# Designing an antibody Fv against a DUF2283 domain-containing protein

Target, a DUF2283 domain-containing protein: MKTCYDKEVDVLLIKLSNDKPEYGEDIGEGVIVHFSKEKLPVEIEILGAKRYLVTWLEQALEVSPDKKRLANLLSTTTS

Starting heavy chain (HC) and light chain (LC), each numbered sequentially: VH: QVQLQQSGAEVKKPGESLKISCEASGYTFTSYAIGWVRQMPGKGLEWMGIIYPVSSDSRYSPPFQGQVTITADRSITTAYLEWSSLKASDTAMYYCARLSFTAEQPGADPWGQGTLVTVSS VL: DIQMTQSPDSLAVSLGERATINCESSQTLYHEFREKNYLAWYQQKPGQPPKLLISWASTRASGVPDRFSGSGSGTSFTLTISSLQAEDVAVYYCQQVRTTNATFGQGTRLEIK

Structure prediction before any mutation:
Amino acid sequence: MKTCYDKEVDVLLIKLSNDKPEYGEDIGEGVIVHFSKEKLPVEIEILGAKRYLVTWLEQALEVSPDKKRLANLLSTTTS
Amino acid sequence: QVQLQQSGAEVKKPGESLKISCEASGYTFTSYAIGWVRQMPGKGLEWMGIIYPVSSDSRYSPPFQGQVTITADRSITTAYLEWSSLKASDTAMYYCARLSFTAEQPGADPWGQGTLVTVSS
Amino acid sequence: DIQMTQSPDSLAVSLGERATINCESSQTLYHEFREKNYLAWYQQKPGQPPKLLISWASTRASGVPDRFSGSGSGTSFTLTISSLQAEDVAVYYCQQVRTTNATFGQGTRLEIK
Repeated sequence: MKTCYDKEVDVLLIKLSNDKPEYGEDIGEGVIVHFSKEKLPVEIEILGAKRYLVTWLEQALEVSPDKKRLANLLSTTTS
Repeated sequence: QVQLQQSGAEVKKPGESLKISCEASGYTFTSYAIGWVRQMPGKGLEWMGIIYPVSSDSRYSPPFQGQVTITADRSITTAYLEWSSLKASDTAMYYCARLSFTAEQPGADPWGQGTLVTVSS
Repeated sequence: DIQMTQSPDSLAVSLGERATINCESSQTLYHEFREKNYLAWYQQKPGQPPKLLISWASTRASGVPDRFSGSGSGTSFTLTISSLQAEDVAVYYCQQVRTTNATFGQGTRLEIK
């Protein structure tokens, strides 16, 4: 599983497999799941992802015993 | 079946306000961006700005920053372009377009039919 | 941000001949994670909105004849019409969609010689 946050367009990209995406399915709130011709999920795209990343970070920091370490890990995903 | 329907042509005077609309249908409104494009008479295409309806985040090309406002209303799947005070130099054709950065087809497709705005004394 | 420059500004080509339009960006349009270029080509006929021809620099949109092809990578891109037809008279634009300030080239007017 590989991830990329594209800050230029505010899209989070998640590759679930190396299979070719054939079609996309819109699951709402800016989330699109792409499937192979075998109907297996291969890629997820999240539009306006900054709003989720902030919320996820806030939740992770509330439950993490090492909040600084987690925040540092999240800050290194920007390229 | 995927359509962007724009509001009708406008004839205005300098200093008047205007809000034109772009109603989307046939797709999930929150899964794409809407862009606005100006085309002055006899000129090329100019990117004005974009909105993400899912977040209401809008961004503007530098010449249009502070000159127009781009908004969207998710409940009626409609995006808007608004001037608080029109100038004669705002006379142009204005297009909305659905913009995608997705794996399938990045780019603007479809386009609305255009709204002609004429600003003269 | 990213400037897009097309050449030539206008072009006259005989029916059945090859037409070539170039587009250059001031910054790379290549996305390393996707391994693709965020460049699109459009056709605009008088009185009509633009129509998407090419995405990903080289992928034809649905319903676009295969005489239209796109090529190039990074900062230099080309639209080719392999055998010009009368219905291809239009203005052609490139656009980068690598950023939310998705700028267009200035356009290339294509006419029949």

All structures and binding effects here are model predictions, and experiments might show otherwise.

## 1. HC F101T + HC E104N

Problem: Is HC F101T + HC E104N a better binder than its parent, the best design so far?

Solution: No, it is predicted to be poorer, so the starting design stays. In CDR-H3, HC F101 lies against target V9, whereas threonine hydrogen-bonds to target E45 instead. Asparagine gives up HC E104's contact with target H34 and its bond to the target G24 backbone. Either loss could matter.

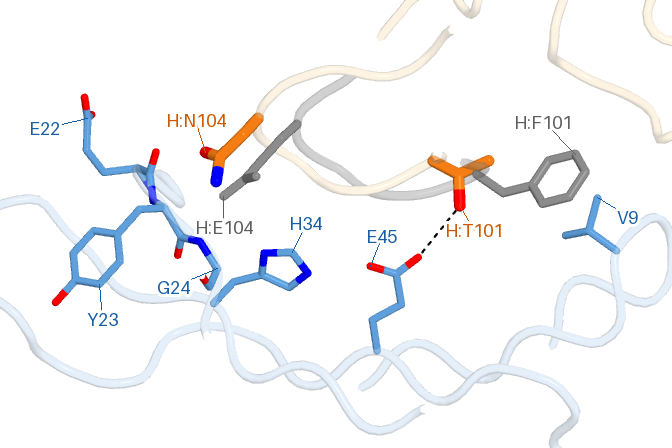
HC F101T + HC E104N near target V9, G24, H34 and E45, with old side chains gray, new ones orange and target residues blue. Here and below, any dashes link polar atoms that lie close in one sampled model; a bond that most other predictions lack is treated as absent in the text.

## 2. HC S31P + HC V54Y

Problem: Is HC S31P + HC V54Y likely to hurt the interaction?

Solution: Yes, it likely does, and the parent is kept. Proline in CDR-H1 cannot donate the hydrogen bond that HC S31 makes to target D26. Tyrosine in CDR-H2 keeps valine's contact with target R51 but not E29, which also loses its salt bridge to HC R74.

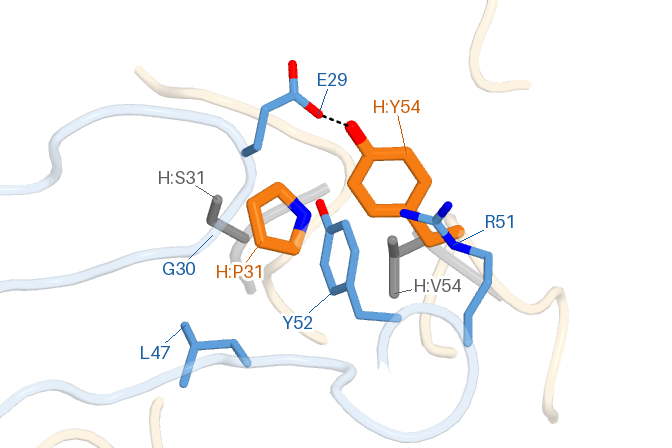
HC S31P + HC V54Y near target E29, G30 and R51, with the old binder overlaid on the new pose.

## 3. HC S31H + LC F33Q

Problem: Does HC S31H + LC F33Q cost any binding?

Solution: Yes, predicted binding falls, and both mutations are dropped. Histidine still touches target D26 and I32 but lacks serine's hydrogen bond. In CDR-L1, LC F33 covers target K2, T3, C4, L13 and K15, while glutamine reaches only C4. A polar amide may suit that patch poorly, though its effect is not isolated.

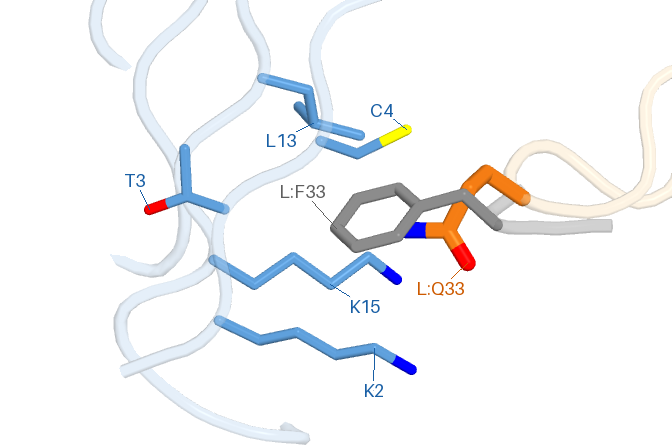
LC F33Q beside target K2, T3, C4, L13 and K15.

## 4. HC F101A

Problem: Will HC F101A let the binder engage the target more strongly?

Solution: No, the modelled engagement is far weaker, so the parent stays. Alanine loses the ring's contact with target V9 and only grazes target E45 and L47. HC A103 also loses its backbone bond to target E45. Hydrophobic bulk here probably both covers the target and steadies the loop.

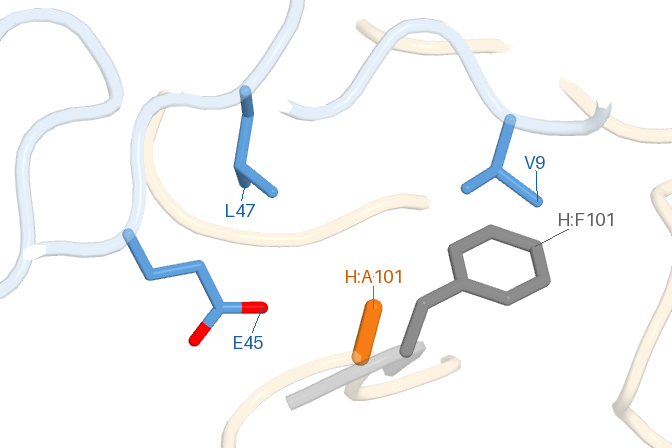
HC F101A with target V9, E45 and L47.

## 5. HC P106R + LC Y38V

Problem: What happens to binding with HC P106R + LC Y38V?

Solution: It likely stays put, and the parent is retained. Neither original residue holds a steady target contact, nor does the valine. Arginine forms a salt bridge with target D6, but hydrogen bonds to target D26, G24 and K15 disappear elsewhere, perhaps cancelling the gain.

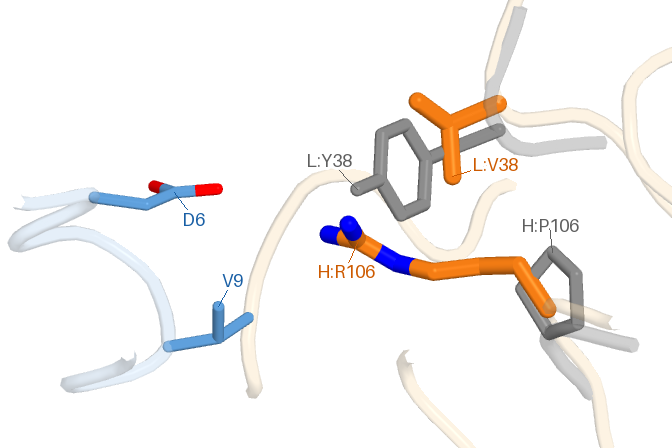
HC P106R + LC Y38V with target D6 and V9.

## 6. HC S31N

Problem: What does HC S31N mean for target engagement?

Solution: Engagement is probably stronger, and this mutant becomes the parent. Asparagine keeps serine's hydrogen bond to target D26 and adds bonds to the backbone of target G30 and V31. Neighboring HC T30 now bonds to the backbone of target E29 and G30. The longer amide, both donor and acceptor, seems well matched to this exposed, glycine-rich stretch.

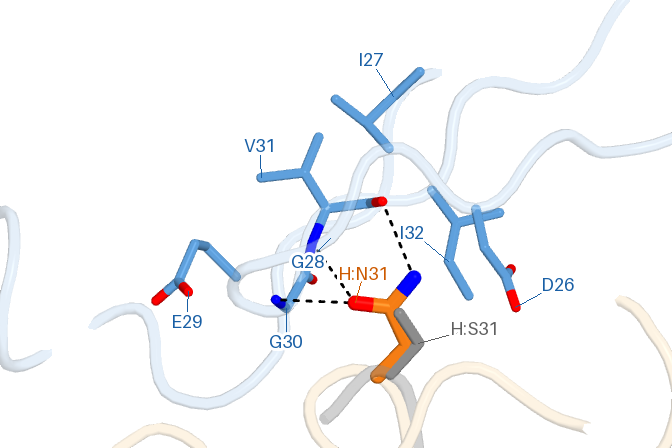
HC S31N along target D26 through I32.

## 7. HC T102P + LC T100Y

Problem: Does HC T102P + LC T100Y make a better binder than the parent?

Solution: No, it is predicted to be far poorer and is discarded. Proline keeps HC T102's contact with target E45 but loses I32. In CDR-L3, tyrosine trades LC T100's contact with target V9 for a backbone bond to target E8. Lost hydrophobic contact or a constrained CDR-H3 might explain the drop.

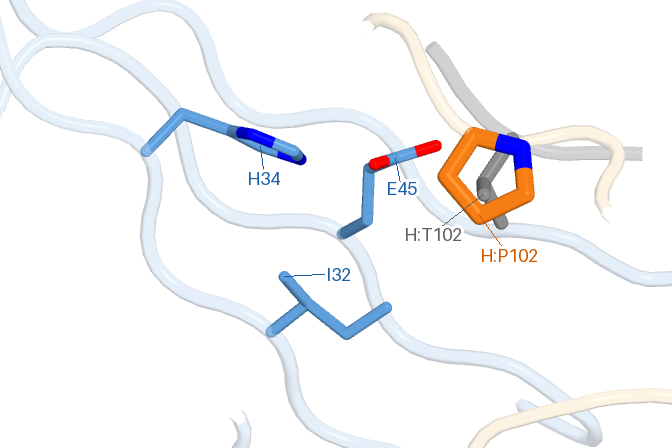
HC T102P beside target I32, H34 and E45.

## 8. HC N31K + LC F33S

Problem: Should HC N31K + LC F33S be expected to harm the interaction?

Solution: Yes, severe harm is predicted, so the parent stands. The mutant cannot be placed reliably on the target, leaving its contacts unknown. Lysine removes the amide that bonds to target D26, G30 and V31, while serine removes the ring over target C4 and L13. Two anchors plausibly weaken at once.

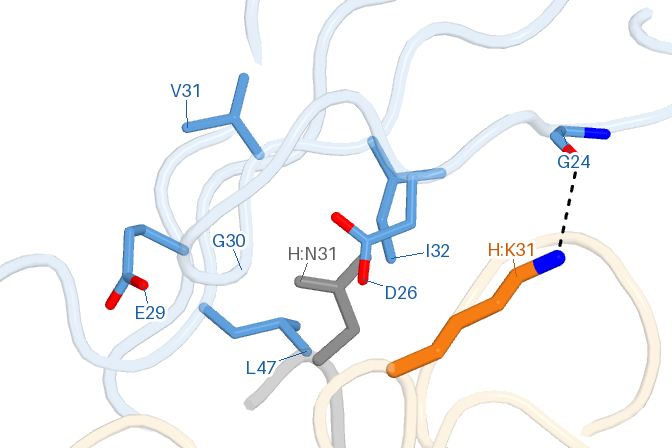
HC N31K with target D26, G30, V31 and I32.

## 9. HC A33V + LC Y38L

Problem: Is any binding sacrificed with HC A33V + LC Y38L?

Solution: No, it gains predicted binding, and both mutations enter the parent. HC A33 only brushes target L47, whereas the larger valine settles against it, a natural hydrophobic pairing. HC T102 also gains a hydrogen bond to target E45. LC position 38 has no steady target contact either way, but an indirect contribution remains possible.

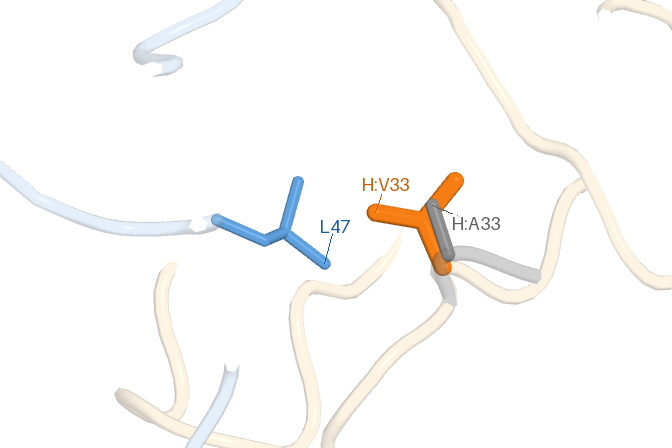
HC A33V next to target L47.

## 10. HC Y32V

Problem: Will HC Y32V strengthen the binder's hold?

Solution: No, the hold is expected to weaken, and tyrosine stays. HC Y32 only skims target D26 and L47, and valine skims just L47. Yet HC V33 and HC Y52 both lose their contact with target L47, suggesting that the ring helps position other residues.

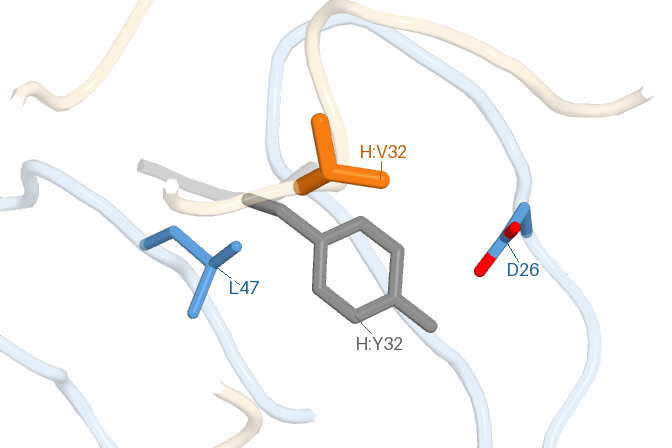
HC Y32V near target D26 and L47.

## 11. HC T28N

Problem: How does binding respond to HC T28N?

Solution: It likely stays level, so the parent is unchanged. Threonine and asparagine both rest against target D26 from CDR-H1, and either small polar side chain appears adequate.

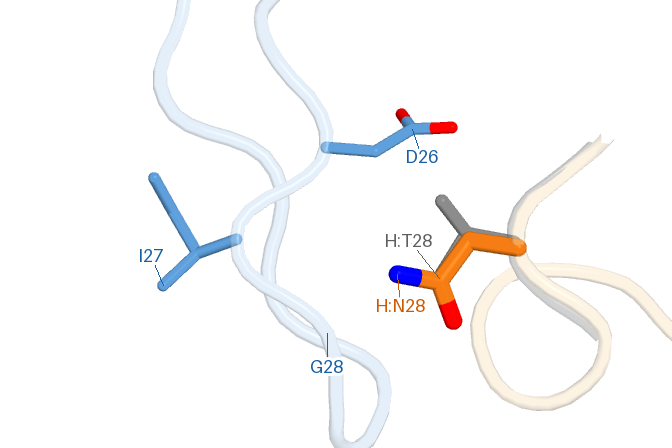
HC T28N beside target D26, I27 and G28.

## 12. HC S100A + HC A103S

Problem: What consequence does HC S100A + HC A103S have for engagement?

Solution: Probably none, and neither mutation is kept. HC position 100 makes no steady target contact with either residue. HC position 103 bonds to target E45 through its backbone, which serine supplies just as alanine does.

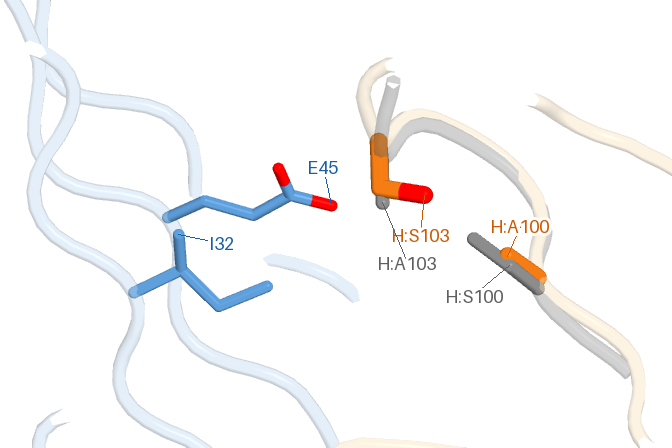
HC S100A + HC A103S with target I32 and E45.

## 13. HC E104K + HC P106Y

Problem: Is HC E104K + HC P106Y an improvement on the parent?

Solution: Yes, it is the better predicted binder and becomes the parent. HC E104 touches target Y23 and bonds to the G24 backbone. Lysine instead lies along target G24 and I32 and forms a salt bridge with target D26. Positive charge plausibly suits this acidic stretch, even though LC salt bridges to target D6 and E43 are lost. HC position 106 has no steady target contact before or after, and its share is unknown.

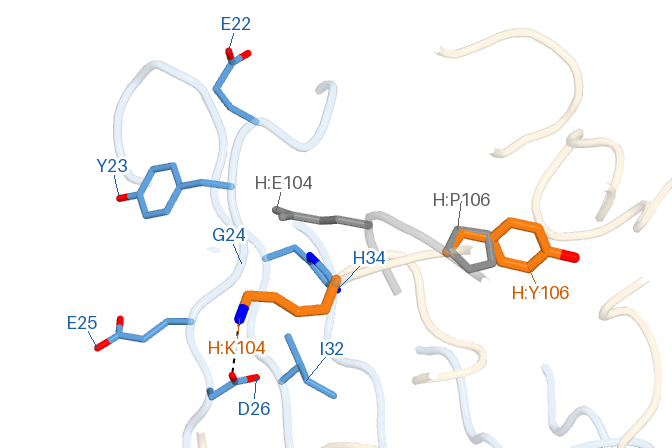
HC E104K + HC P106Y near target Y23, G24, D26 and I32.

## 14. HC N31K + HC Y52N

Problem: Is HC N31K + HC Y52N likely to damage the interaction?

Solution: Yes, predicted binding drops sharply, and the parent remains. No trustworthy arrangement of the complex emerges. The mutations remove HC N31's hydrogen-bonding amide and the CDR-H2 tyrosine that touches target L47 and bonds to the V9 backbone. Mutant 8 shares the lysine, making it a suspect, but it is never tested alone.

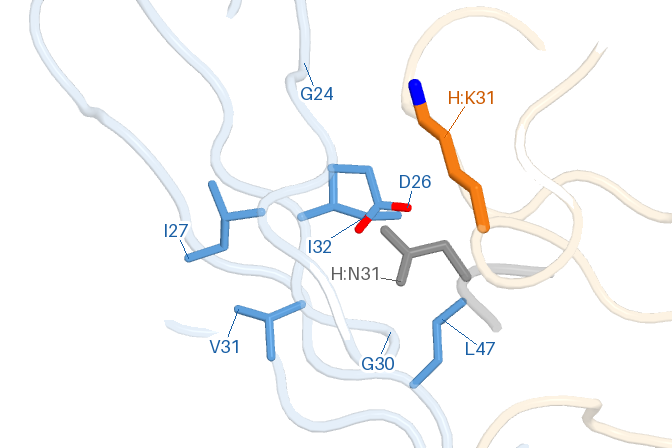
HC N31K with target D26, I27, G30, V31 and I32.

## 15. HC F101W + LC R34Y

Problem: Does HC F101W + LC R34Y come at a cost in binding?

Solution: Yes, a loss is predicted, so both are left out. Tryptophan still meets target V9. Tyrosine keeps LC R34's contact with target L13 but replaces its salt bridge to target E45 with a neutral hydrogen bond. Adjacent LC F33 loses its backbone bond to target K15. The missing charge or the added bulk could be responsible.

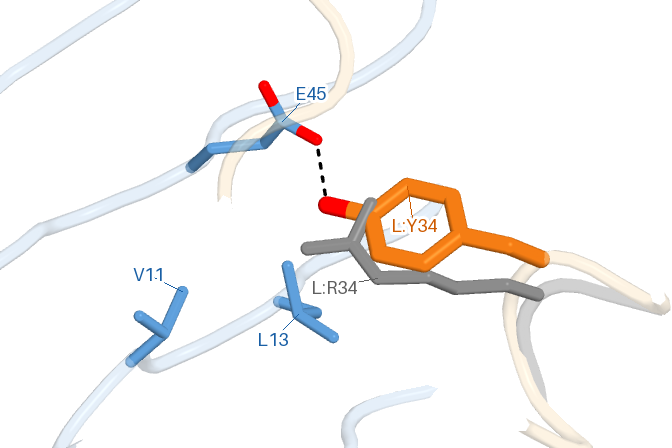
LC R34Y beside target V11, L13 and E45.

## 16. LC F33M

Problem: Will LC F33M make the binder engage more strongly?

Solution: No, about as strongly in the prediction, and phenylalanine stays. Methionine loses target T3 but still covers K2, C4, L13 and K15 and keeps the backbone bond to K15. This patch seems to need a sizeable nonpolar side chain, not necessarily a ring.

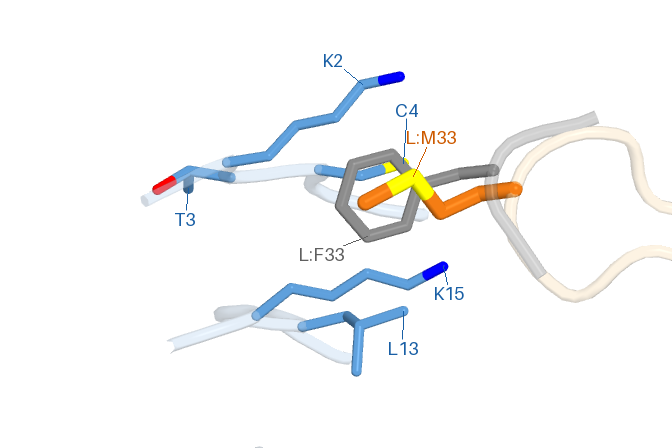
LC F33M against target K2, T3, C4, L13 and K15.

## 17. HC R59V + HC F101L

Problem: What becomes of binding with HC R59V + HC F101L?

Solution: It likely holds steady, and the parent is kept. In CDR-H2, HC R59 only grazes target E8 and D10, so valine forfeits little by making no steady contact. Leucine preserves HC F101's contact with target V9 and adds L47, apparently supplying the bulk that alanine lacks.

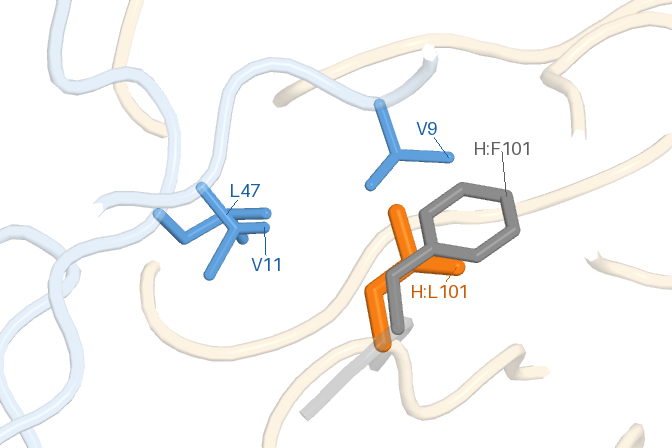
HC F101L with target V9, V11 and L47.

## 18. HC N31H

Problem: What effect does HC N31H have on engagement?

Solution: Probably no change, so asparagine stays. Histidine loses the hydrogen bond to target D26 but keeps those to the backbone of target G30 and V31 and adds one to G28. Backbone bonding may therefore be what counts here, which points toward LC F33Q as the liability in mutant 3, although the parents differ.

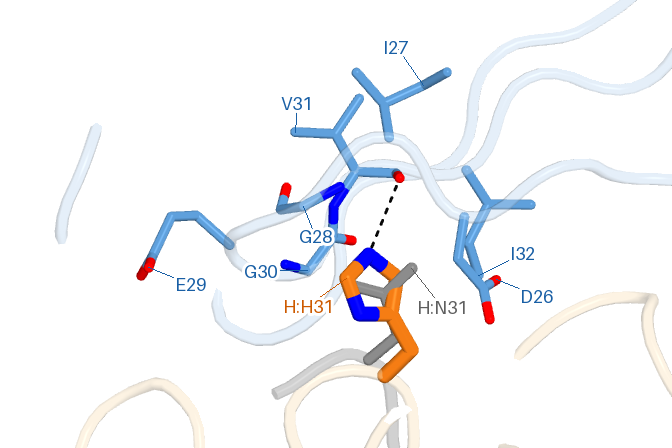
HC N31H along target D26 through I32.

## The best design and what the target wants

Mutant 13 is the best overall, with far better predicted binding than the start and a confidently modelled interface. It carries HC S31N + HC A33V + HC E104K + HC P106Y + LC Y38L.

Final sequence: VH: QVQLQQSGAEVKKPGESLKISCEASGYTFTNYVIGWVRQMPGKGLEWMGIIYPVSSDSRYSPPFQGQVTITADRSITTAYLEWSSLKASDTAMYYCARLSFTAKQYGADPWGQGTLVTVSS VL: DIQMTQSPDSLAVSLGERATINCESSQTLYHEFREKNLLAWYQQKPGQPPKLLISWASTRASGVPDRFSGSGSGTSFTLTISSLQAEDVAVYYCQQVRTTNATFGQGTRLEIK

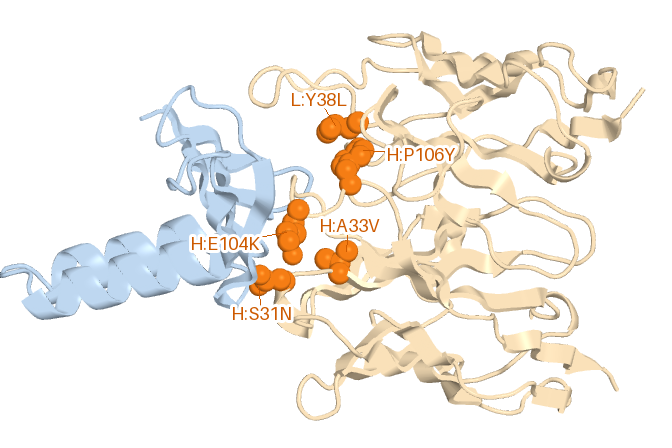
The final complex, with the target pale blue, the binder pale orange and side chains that differ from the start as orange spheres.

The predictions favor asparagine or histidine at HC 31, bonding to the backbone around target G30 and V31. They favor substantial hydrophobic side chains in two places: phenylalanine or leucine at HC 101 against target V9, and phenylalanine or methionine at LC 33 over target C4 and L13. Around target L47, the favored set is HC V33 and HC Y52, supported by HC Y32.

Positive charge appears welcome at HC 104, facing target D26, and at LC 34, facing target E45, although neither is tested alone. HC 28, 59, 100 and 103 tolerate the substitutions tried.

The clearest things to avoid are shrinking HC F101 to alanine and HC Y32 to valine. Paired mutations also caution against lysine or proline at HC 31, proline at HC 102, tyrosine at HC 54 or LC 100, and polar residues at LC 33.